The starting design was an 88-residue helical minibinder, modelled against a helical face of a ferritin-like domain-containing protein from Pectinatus.

Target sequence: MSEIFQVSDLLNSMVRLEKTGYDFYTKMAAESADTKISSFFNFLANEEKKHEKIYINLSNEYKNGLSIDETLDDDYKSYLNVLIKQNFAFDNLKRPTLKEALKFSISLEKDTLLYVNEIQIIFKNEKADVFSRIKQEEESHLKMLSEYSQKNL

Starting binder sequence: GMSIEEAAEKLAEVFKEGLSAASFMYVLMAVNDGEELSAEEIVERAERYGGKLTEEQKEILEEVAEEVREMSDEEFQELFDKVLKLAQ

Predicted structure:
């Protein structure tokens, strides 16, 4: 009858996104011959790990839904369920060039921002400071990676 | 001048206030690479990536940037490692 959606499923998508980011940036740090580039990737990885922990905790806190009784439109729930099913794997990037790594990194940061924007719509004022902080950090990542790619590739 | 330990502690203090560590370290990387950036340009770049800085945070960034400019690759790597460890 109605489309079924649980906010914890979307929060778990964020856990997977942040873990993918952590794993990828850790890999790039280990594979980079330039120690400064390696260190930069390690800082990105550390920030993604912090975000992953936050989303794990939020997924647990909201496993039974939001406290506010709200009805989302069925078309919107259908869209959210498509987002929940997305895959972010990078197993085809076994030894990426710097260009390939930056392209994947930029794509991943864009996806993360798309998802957090939907979370903000659903949560409204609930946890607003938490989501705004995470969003600002992900925007910072995208700005830096994009600029680095344009200047060096 | 400021020791690597002192620089790391100052940066870690900034990051405890919730500012993106990556944005500061990215700007400091450009400075260590030899980009000729004025104090105003360093702050503008950091704010472009990580958002508005307090006056205290601007002062810390500028002070650390001056020290970073003259660091060897090995010294800069030591700074990165110390800041990352303190930020975890």
């Amino acid at each position: 009858m109605s489309e079924i959606f649980q906010v914890s499923d979307l929060l778990n998508s964020m856990v997977r996104l942040e873990k993918t980011g952590y794993d990828f940036y850790t890999k790039m740090a280990a594979e980079s011959a330039d120690t400064k580039i390696s260190s930069f990737f390690n800082f990105l990885a550390n920030e993604e790990k912090k975000h992953e922990k936050i989303y794990i905790n939020l997924s647990n806190e909201y496993k039974n839904g939001l406290s506010i009784d709200e009805t989302l439109d069925d078309d919107y729930k259908s869209y959210l369920n498509v987002l929940i099913k997305q895959n972010f794997a990078f197993d085809n990037l076994k030894r990426p060039t710097l260009k390939e790594a930056l392209k994947f990194s930029i794509s991943l940061e864009k996806d993360t921002l798309l998802y957090v924007n939907e979370i903000q719509i659903i949560f409204k004022n609930e946890k607003a400071d938490v989501f705004s902080r995470i969003k600002q950090e992900e925007e910072s990542h995208l700005k830096m990676l994009s600029e680095y790619s344009q200047k060096n590739l | 001048g400021m020791s690597i330990e002192e620089a790391a502690e100052k940066l870690a203090e900034v990051f405890k206030e919730g500012l993106s560590a990556a944005s500061f370290m990215y700007v400091l990387m450009a400075v260590n690479d030899g980009e000729e950036l004025s104090a105003e340009e360093i702050v503008e770049r950091a704010e472009r990536y990580g958002g508005k800085l307090t006056e205290e945070q601007k002062e810390i960034l500028e002070e650390v940037a001056e020290e970073v400019r003259e660091m060897s690759d090995e010294e800069f790597q030591e700074l990165f490692d110390k800041v990352l460890k303190l930020a975890q």

All structures and binding outcomes described here were computed, not measured.

The binder's second and fifth helices surrounded target Phe43 with Ala21, Met25, Phe80, Val83 and Leu84. Binder Tyr26 lay against target Phe40, Met144 and Tyr148, while Tyr49, on the binder's third helix, met target Met144 and Glu147. Polar contacts flanked this largely hydrophobic patch: binder Ser20 and the backbone of Ala21 and Ala22 hydrogen-bonded to target Glu47, and binder Asp33 and Asp73 formed salt bridges with target Lys36.

Each candidate was built from and compared with the template, meaning the best design up to that point.

## Candidate 1: Arg45Tyr

Arg45Tyr, in the third helix, was strongly disfavored by the calculation. The arginine had sat near target Lys151, so removing its positive charge might have relieved a repulsion. Instead, the binder could no longer be placed reliably on the target. The interface contacts did not explain this, though the arginine may have supported the binder's own fold.

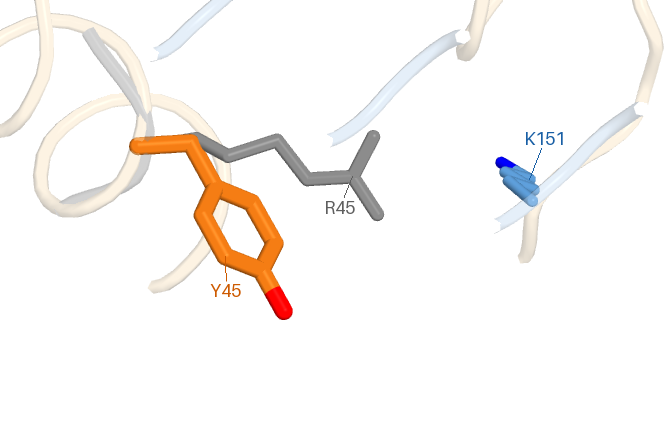
Arg45Tyr beside target Lys151, with the old side chain in gray, the new one in orange and the target in blue. In every panel, a dashed line is a polar contact in that particular model; the text follows the consensus of the predictions, so the two can differ.

## Candidate 2: Tyr26Leu/Tyr49Phe/Gln77Met

Tyr26Leu/Tyr49Phe/Gln77Met brought a large predicted loss. Leucine removed the ring that had rested against target Phe40, Met144 and Tyr148. The other mutations stripped polar groups from binder Tyr49 and Gln77, which had hydrogen-bonded to target Glu147 and Ser39, respectively. No trustworthy binding arrangement emerged, and no single mutation could be blamed.

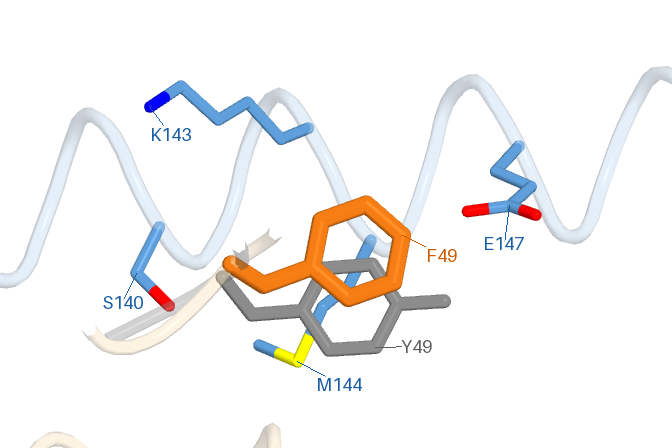
Tyr49Phe with target Ser140, Lys143, Met144 and Glu147.

## Candidate 3: Asp33Asn/Tyr49Arg

With Asp33Asn/Tyr49Arg, computed binding went down sharply. Asparagine lacked the charge needed for the salt bridge to target Lys36, and arginine put a flexible, charged chain where a ring had covered target Met144. Either could have been costly, but the binder's placement was too uncertain to reveal the new contacts.

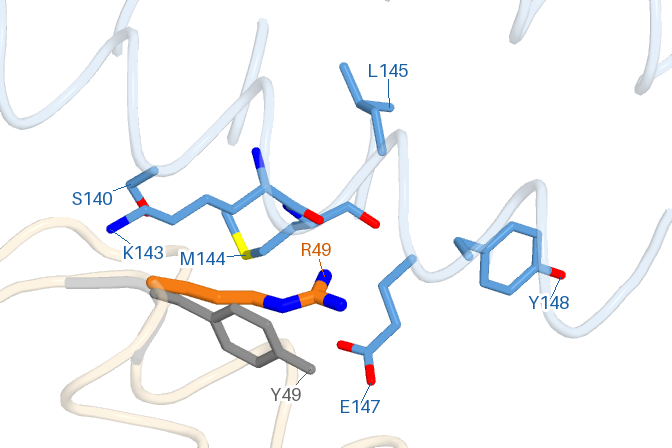
Tyr49Arg, overlaid on the template's pose, with target Ser140, Lys143, Met144, Leu145, Glu147 and Tyr148.

## Candidate 4: Glu17Arg/Ala21Phe/Leu84Ile

The modelled interface deteriorated with Glu17Arg/Ala21Phe/Leu84Ile. Binder Glu17 had grazed target Arg133, whereas arginine, perhaps repelled by the like charge, found no lasting partner. Binder Phe21 and Ile84 kept their predecessors' contacts, including those with target Phe43. Extra bulk or altered branching may have fitted that ring less well, but the effects were not separated.

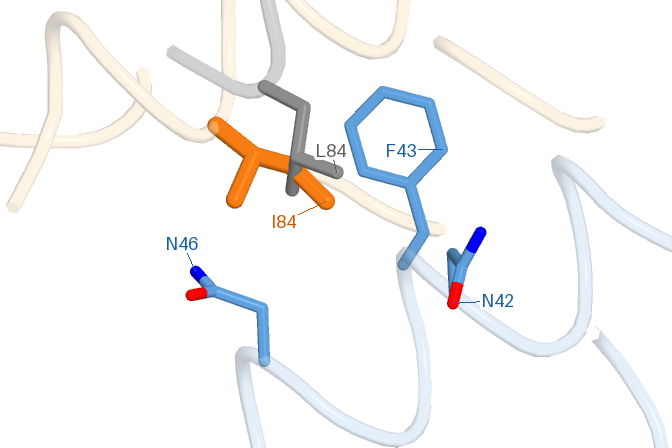
Leu84Ile with target Asn42, Phe43 and Asn46.

## Candidate 5: Ala7Met

Ala7Met left computed binding essentially unchanged. Neither side chain at this first-helix position engaged the target consistently, which probably explained the indifference. The starting design remained the template.

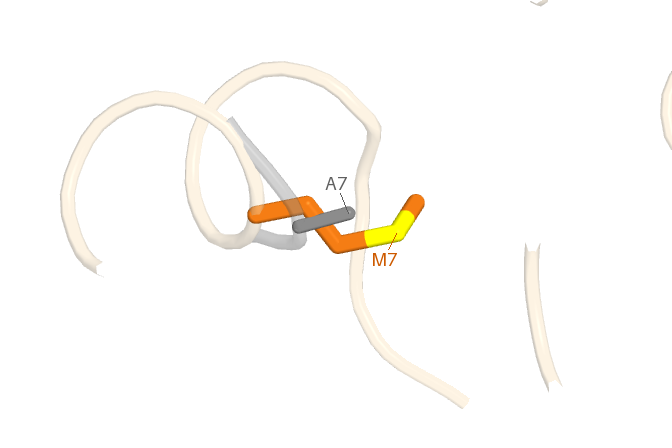
Ala7Met, with no target residue near enough to be drawn.

## Candidate 6: Phe80Leu

Phe80Leu was favored by the calculation. Leucine lay against target Ser39 and Phe43, as phenylalanine had. Elsewhere, binder Met29 reached target Ser39 and binder Gln77 gained a hydrogen bond to target Thr35, although binder Asn32 lost its packing against target Lys36. The smaller hydrophobic side chain may have let the fifth helix settle more comfortably. This candidate became the template.

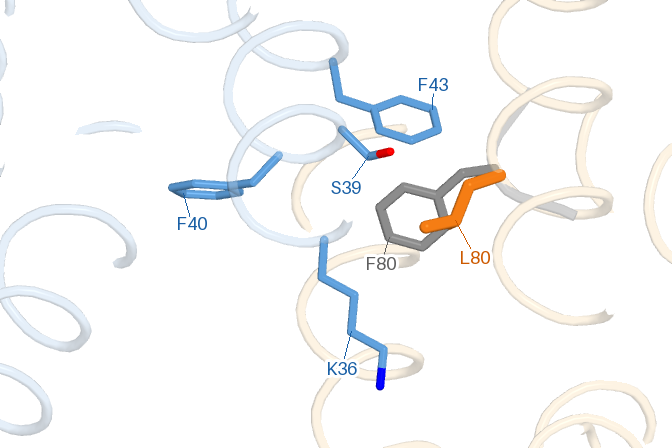
Phe80Leu with target Lys36, Ser39, Phe40 and Phe43.

## Candidate 7: Ser23Ala/Ala87Leu

Ser23Ala/Ala87Leu was predicted to boost binding. In the second helix, alanine kept serine's contact with target Met144 while shedding a hydroxyl beside that nonpolar side chain. Near the binder's C-terminus, Ala87 had only brushed target Asn46 in the template, whereas leucine reached target Phe43. Both changes plausibly improved the hydrophobic match, though neither was tested alone, and both entered the template.

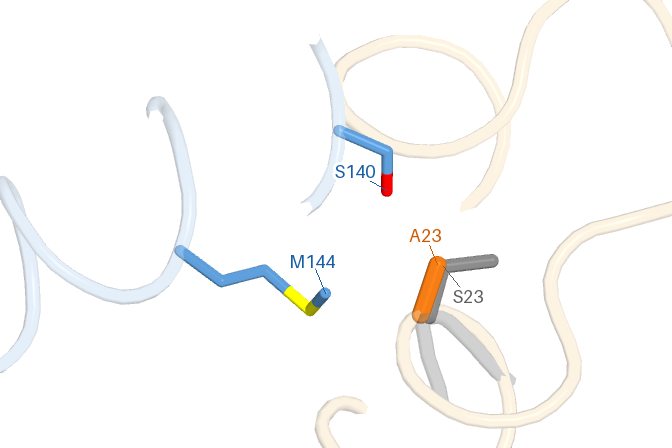
Ser23Ala with target Ser140 and Met144.

## Candidate 8: Asp73Tyr

Asp73Tyr gave a predicted loss. The tyrosine, on the fifth helix, leaned on target Lys36 and hydrogen-bonded to target Thr35, against which binder Gln77 now also rested. The salt bridge to target Lys36 was gone, however, and the added neutral contacts apparently did not make up for it.

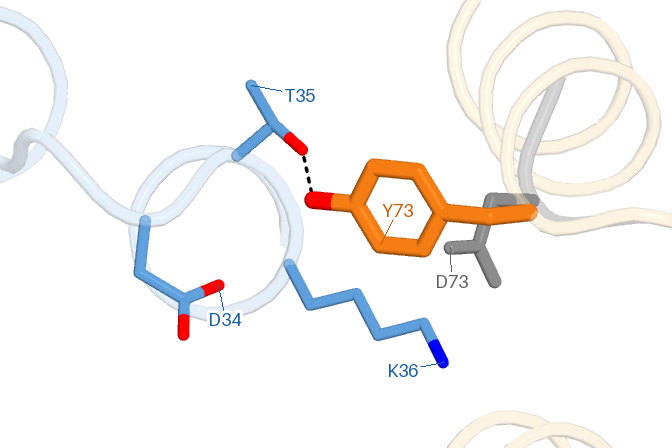
Asp73Tyr with target Asp34, Thr35 and Lys36.

## Candidate 9: Gly18Tyr/Tyr26Ala/Lys52Tyr

The calculation disfavored Gly18Tyr/Tyr26Ala/Lys52Tyr. Binder Ala26 still touched target Met144 but could not reach Phe40 or Tyr148. Of the new loop tyrosines, Tyr18 made a backbone hydrogen bond to target Arg133, while Tyr52 had no stable partner. Binder Ala22 gained contact with target Leu44, but binder Ala23 and Gly50 parted from target Met144 and Gln136, respectively. Losing the ring at position 26 was a plausible, unproven cause.

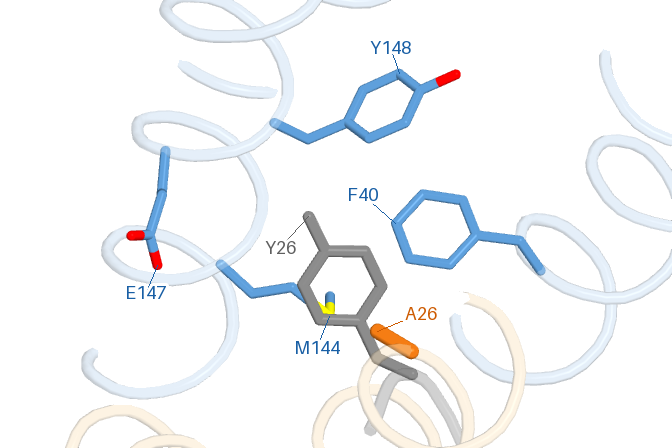
Tyr26Ala with target Phe40, Met144, Glu147 and Tyr148.

## Candidate 10: Glu17Pro/Ser20Met/Arg48Leu

Computed binding fell steeply with Glu17Pro/Ser20Met/Arg48Leu. Proline lost the backbone hydrogen bond that the template's Glu17 made to target Arg133, and methionine replaced serine's hydrogen bond to target Glu47 with a glancing contact. Binder Leu48 kept its backbone bond to target Lys143, but binder Gly50 lost its own to target Gln136. Together, these losses suggested that the polar contacts helped hold the binder in place.

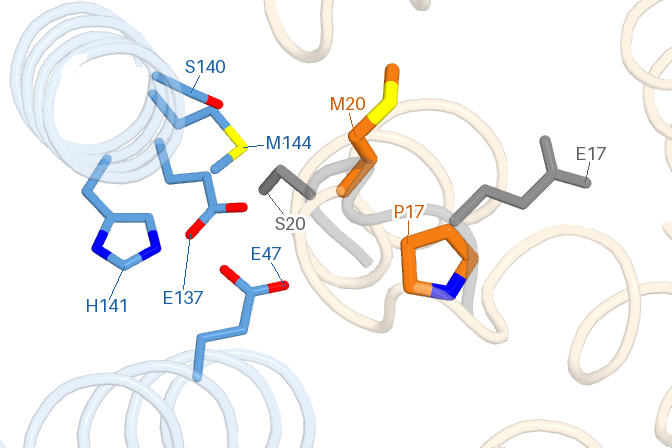
Ser20Met and Glu17Pro with target Glu47, Glu137, Ser140, His141 and Met144.

## Candidate 11: Asn32Tyr

Asn32Tyr was predicted to diminish binding. The second-helix asparagine had hydrogen-bonded to target Lys36, whereas tyrosine merely lay against it, and the salt bridge from binder Asp73 also disappeared. As with Asp73Tyr, the lysine seemed better served by compact polar partners than by a ring.

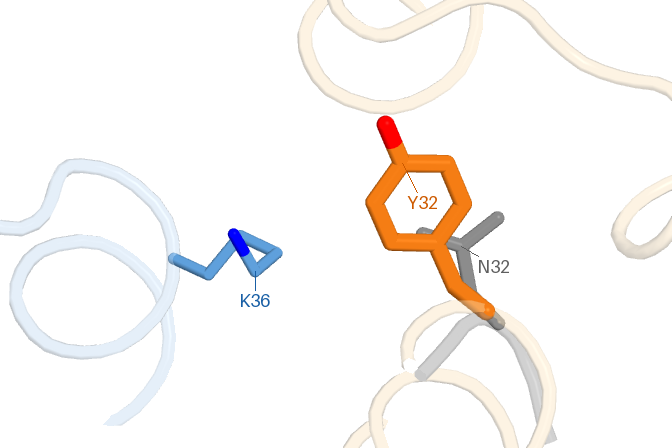
Asn32Tyr with target Lys36.

## Candidate 12: Val83Ile

Val83Ile lowered computed binding. Both side chains touched target Phe43 from the fifth helix, so the contacts offered no explanation. Possibly the site had little room for isoleucine's extra carbon.

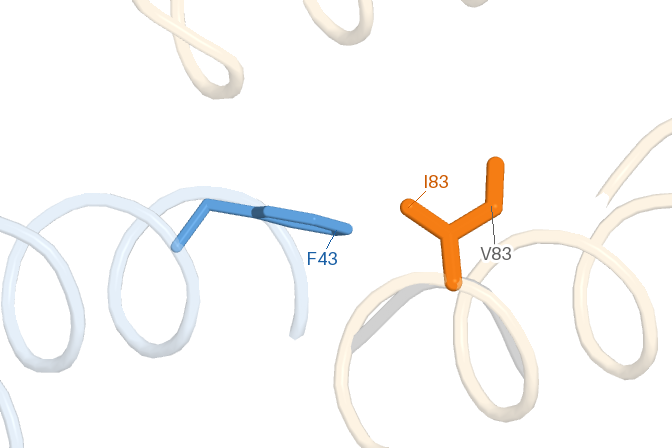
Val83Ile with target Phe43.

## Candidate 13: Phe76Tyr/Leu84Phe

Phe76Tyr/Leu84Phe produced a predicted loss. Binder Tyr76 stayed against target Lys36, while binder Phe84 kept target Asn42 and Phe43 but lost Asn46. Binder Met29 also withdrew from target Ser39 and Phe40, and target Glu147 gained a hydrogen bond from binder Tyr26 while losing packing with binder Tyr49. Such scattered changes suggested that the added bulk had shifted the binder.

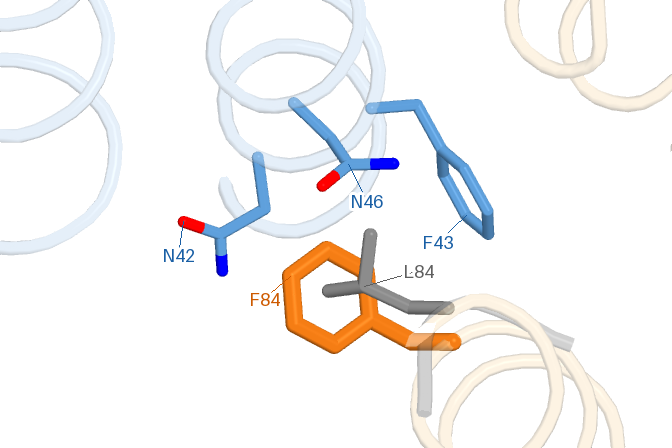
Leu84Phe with target Asn42, Phe43 and Asn46.

## Candidate 14: Leu84Met

Leu84Met was disfavored by the calculation. Methionine met target Asn42, Phe43 and Asn46 just as leucine had, leaving the cause unclear. Leucine's particular shape may have fitted best, an inference consistent with the earlier candidates carrying isoleucine or phenylalanine here.

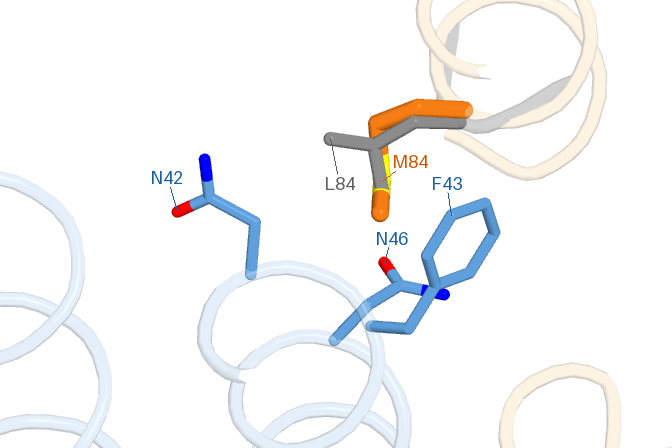
Leu84Met with target Asn42, Phe43 and Asn46.

## Candidate 15: Tyr26Trp

Tyr26Trp was roughly neutral in the calculation. Tryptophan preserved the contacts with target Phe40, Met144 and Tyr148 and extended to Ile37. This patch appeared to accept a larger aromatic ring without rewarding it, and the template kept its tyrosine.

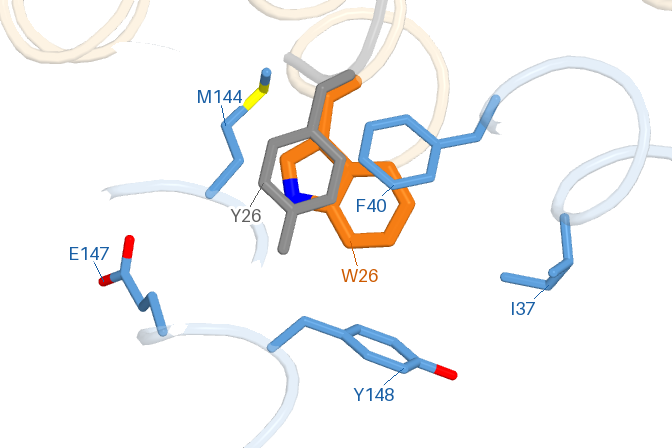
Tyr26Trp with target Ile37, Phe40, Met144, Glu147 and Tyr148.

## Candidate 16: Leu19Asn/Tyr26Val/Leu87Ala

With Leu19Asn/Tyr26Val/Leu87Ala, the modelled interface deteriorated. Binder Asn19 lost the loop's faint contact with target Glu137, and binder Val26 reached target Phe40 and Met144 but not Tyr148. Restoring binder Ala87 traded contact with target Phe43 for a backbone hydrogen bond to Asn46. Binder Asp73 also lost its salt bridge to target Lys36. Reduced hydrophobic coverage probably contributed, though each mutation's share was unknown.

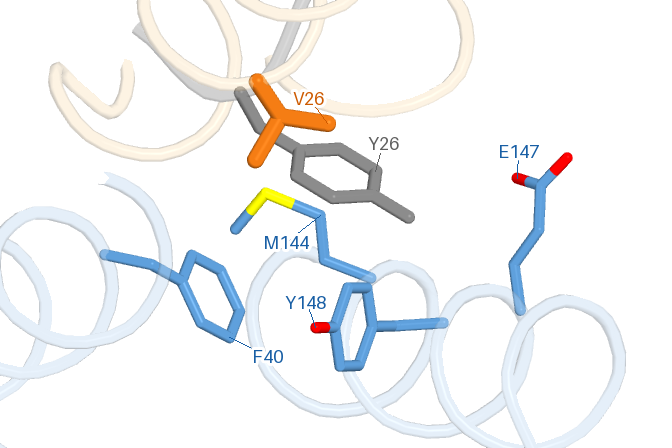
Tyr26Val with target Phe40, Met144, Glu147 and Tyr148.

## Candidate 17: Phe15Ala/Tyr26Trp/Ile42Val

Phe15Ala/Tyr26Trp/Ile42Val gave a predicted gain and became the template. Tryptophan covered target Phe40, Met144 and Tyr148 as tyrosine had. Binder positions 15 and 42, in the first and third helices, made no persistent target contact before or after, so the contacts did not account for the result. Because Tyr26Trp alone had been neutral, one or both smaller side chains may have adjusted the binder's internal packing, perhaps in concert with the tryptophan.

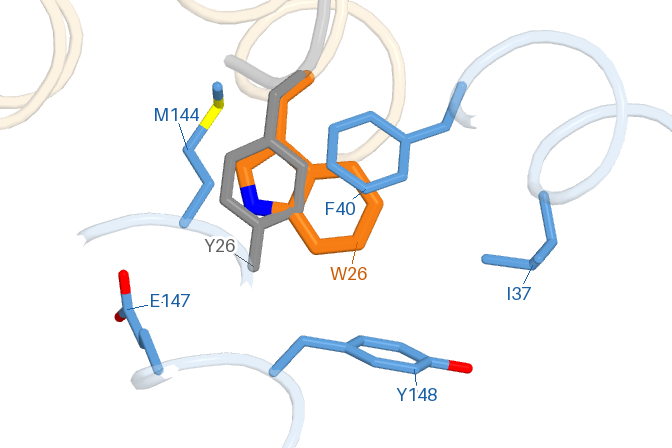
Tyr26Trp with target Ile37, Phe40, Met144, Glu147 and Tyr148.

## The final design and the target's preferences

Candidate 17 was the best design overall. It carried Phe15Ala/Ser23Ala/Tyr26Trp/Ile42Val/Phe80Leu/Ala87Leu and showed a large predicted gain over the start.

Final binder sequence: GMSIEEAAEKLAEVAKEGLSAAAFMWVLMAVNDGEELSAEEVVERAERYGGKLTEEQKEILEEVAEEVREMSDEEFQELLDKVLKLLQ

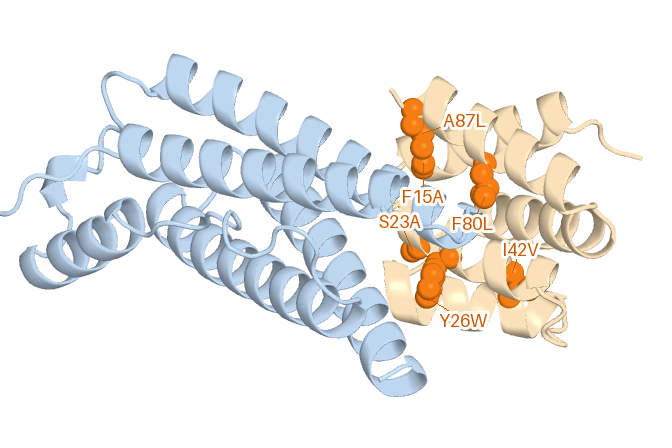
The final complex, with the target in pale blue, the binder in pale orange and the side chains that differ from the start as orange spheres.

The predictions favored a closely fitted aliphatic cluster around target Phe43, formed by binder Ala21, Met25, Leu80, Val83, Leu84 and Leu87. Shape seemed to matter more than bulk: leucine was preferred to phenylalanine at position 80 and to methionine at 84, and valine to isoleucine at 83. Against target Phe40, Met144 and Tyr148, the favored designs kept tyrosine or tryptophan at binder position 26, with binder Ala23 and Tyr49 also covering that methionine.

Around this core, the predictions favored polar partners for the target's charges: binder Ser20 and the adjoining backbone for Glu47, binder Tyr49 for Glu147, and binder Asn32 and Asp33 for Lys36. Aspartate was also preferred to tyrosine at binder position 73, although its salt bridge was not among the final model's contacts.

The changes to avoid, by the calculation, were putting tyrosine in place of the polar partners of target Lys36 or of binder Arg45, despite that arginine's apparent charge mismatch. Shrinking binder position 26 and replacing binder Ser20 or Tyr49 also went with predicted losses, though these were only tested alongside other mutations.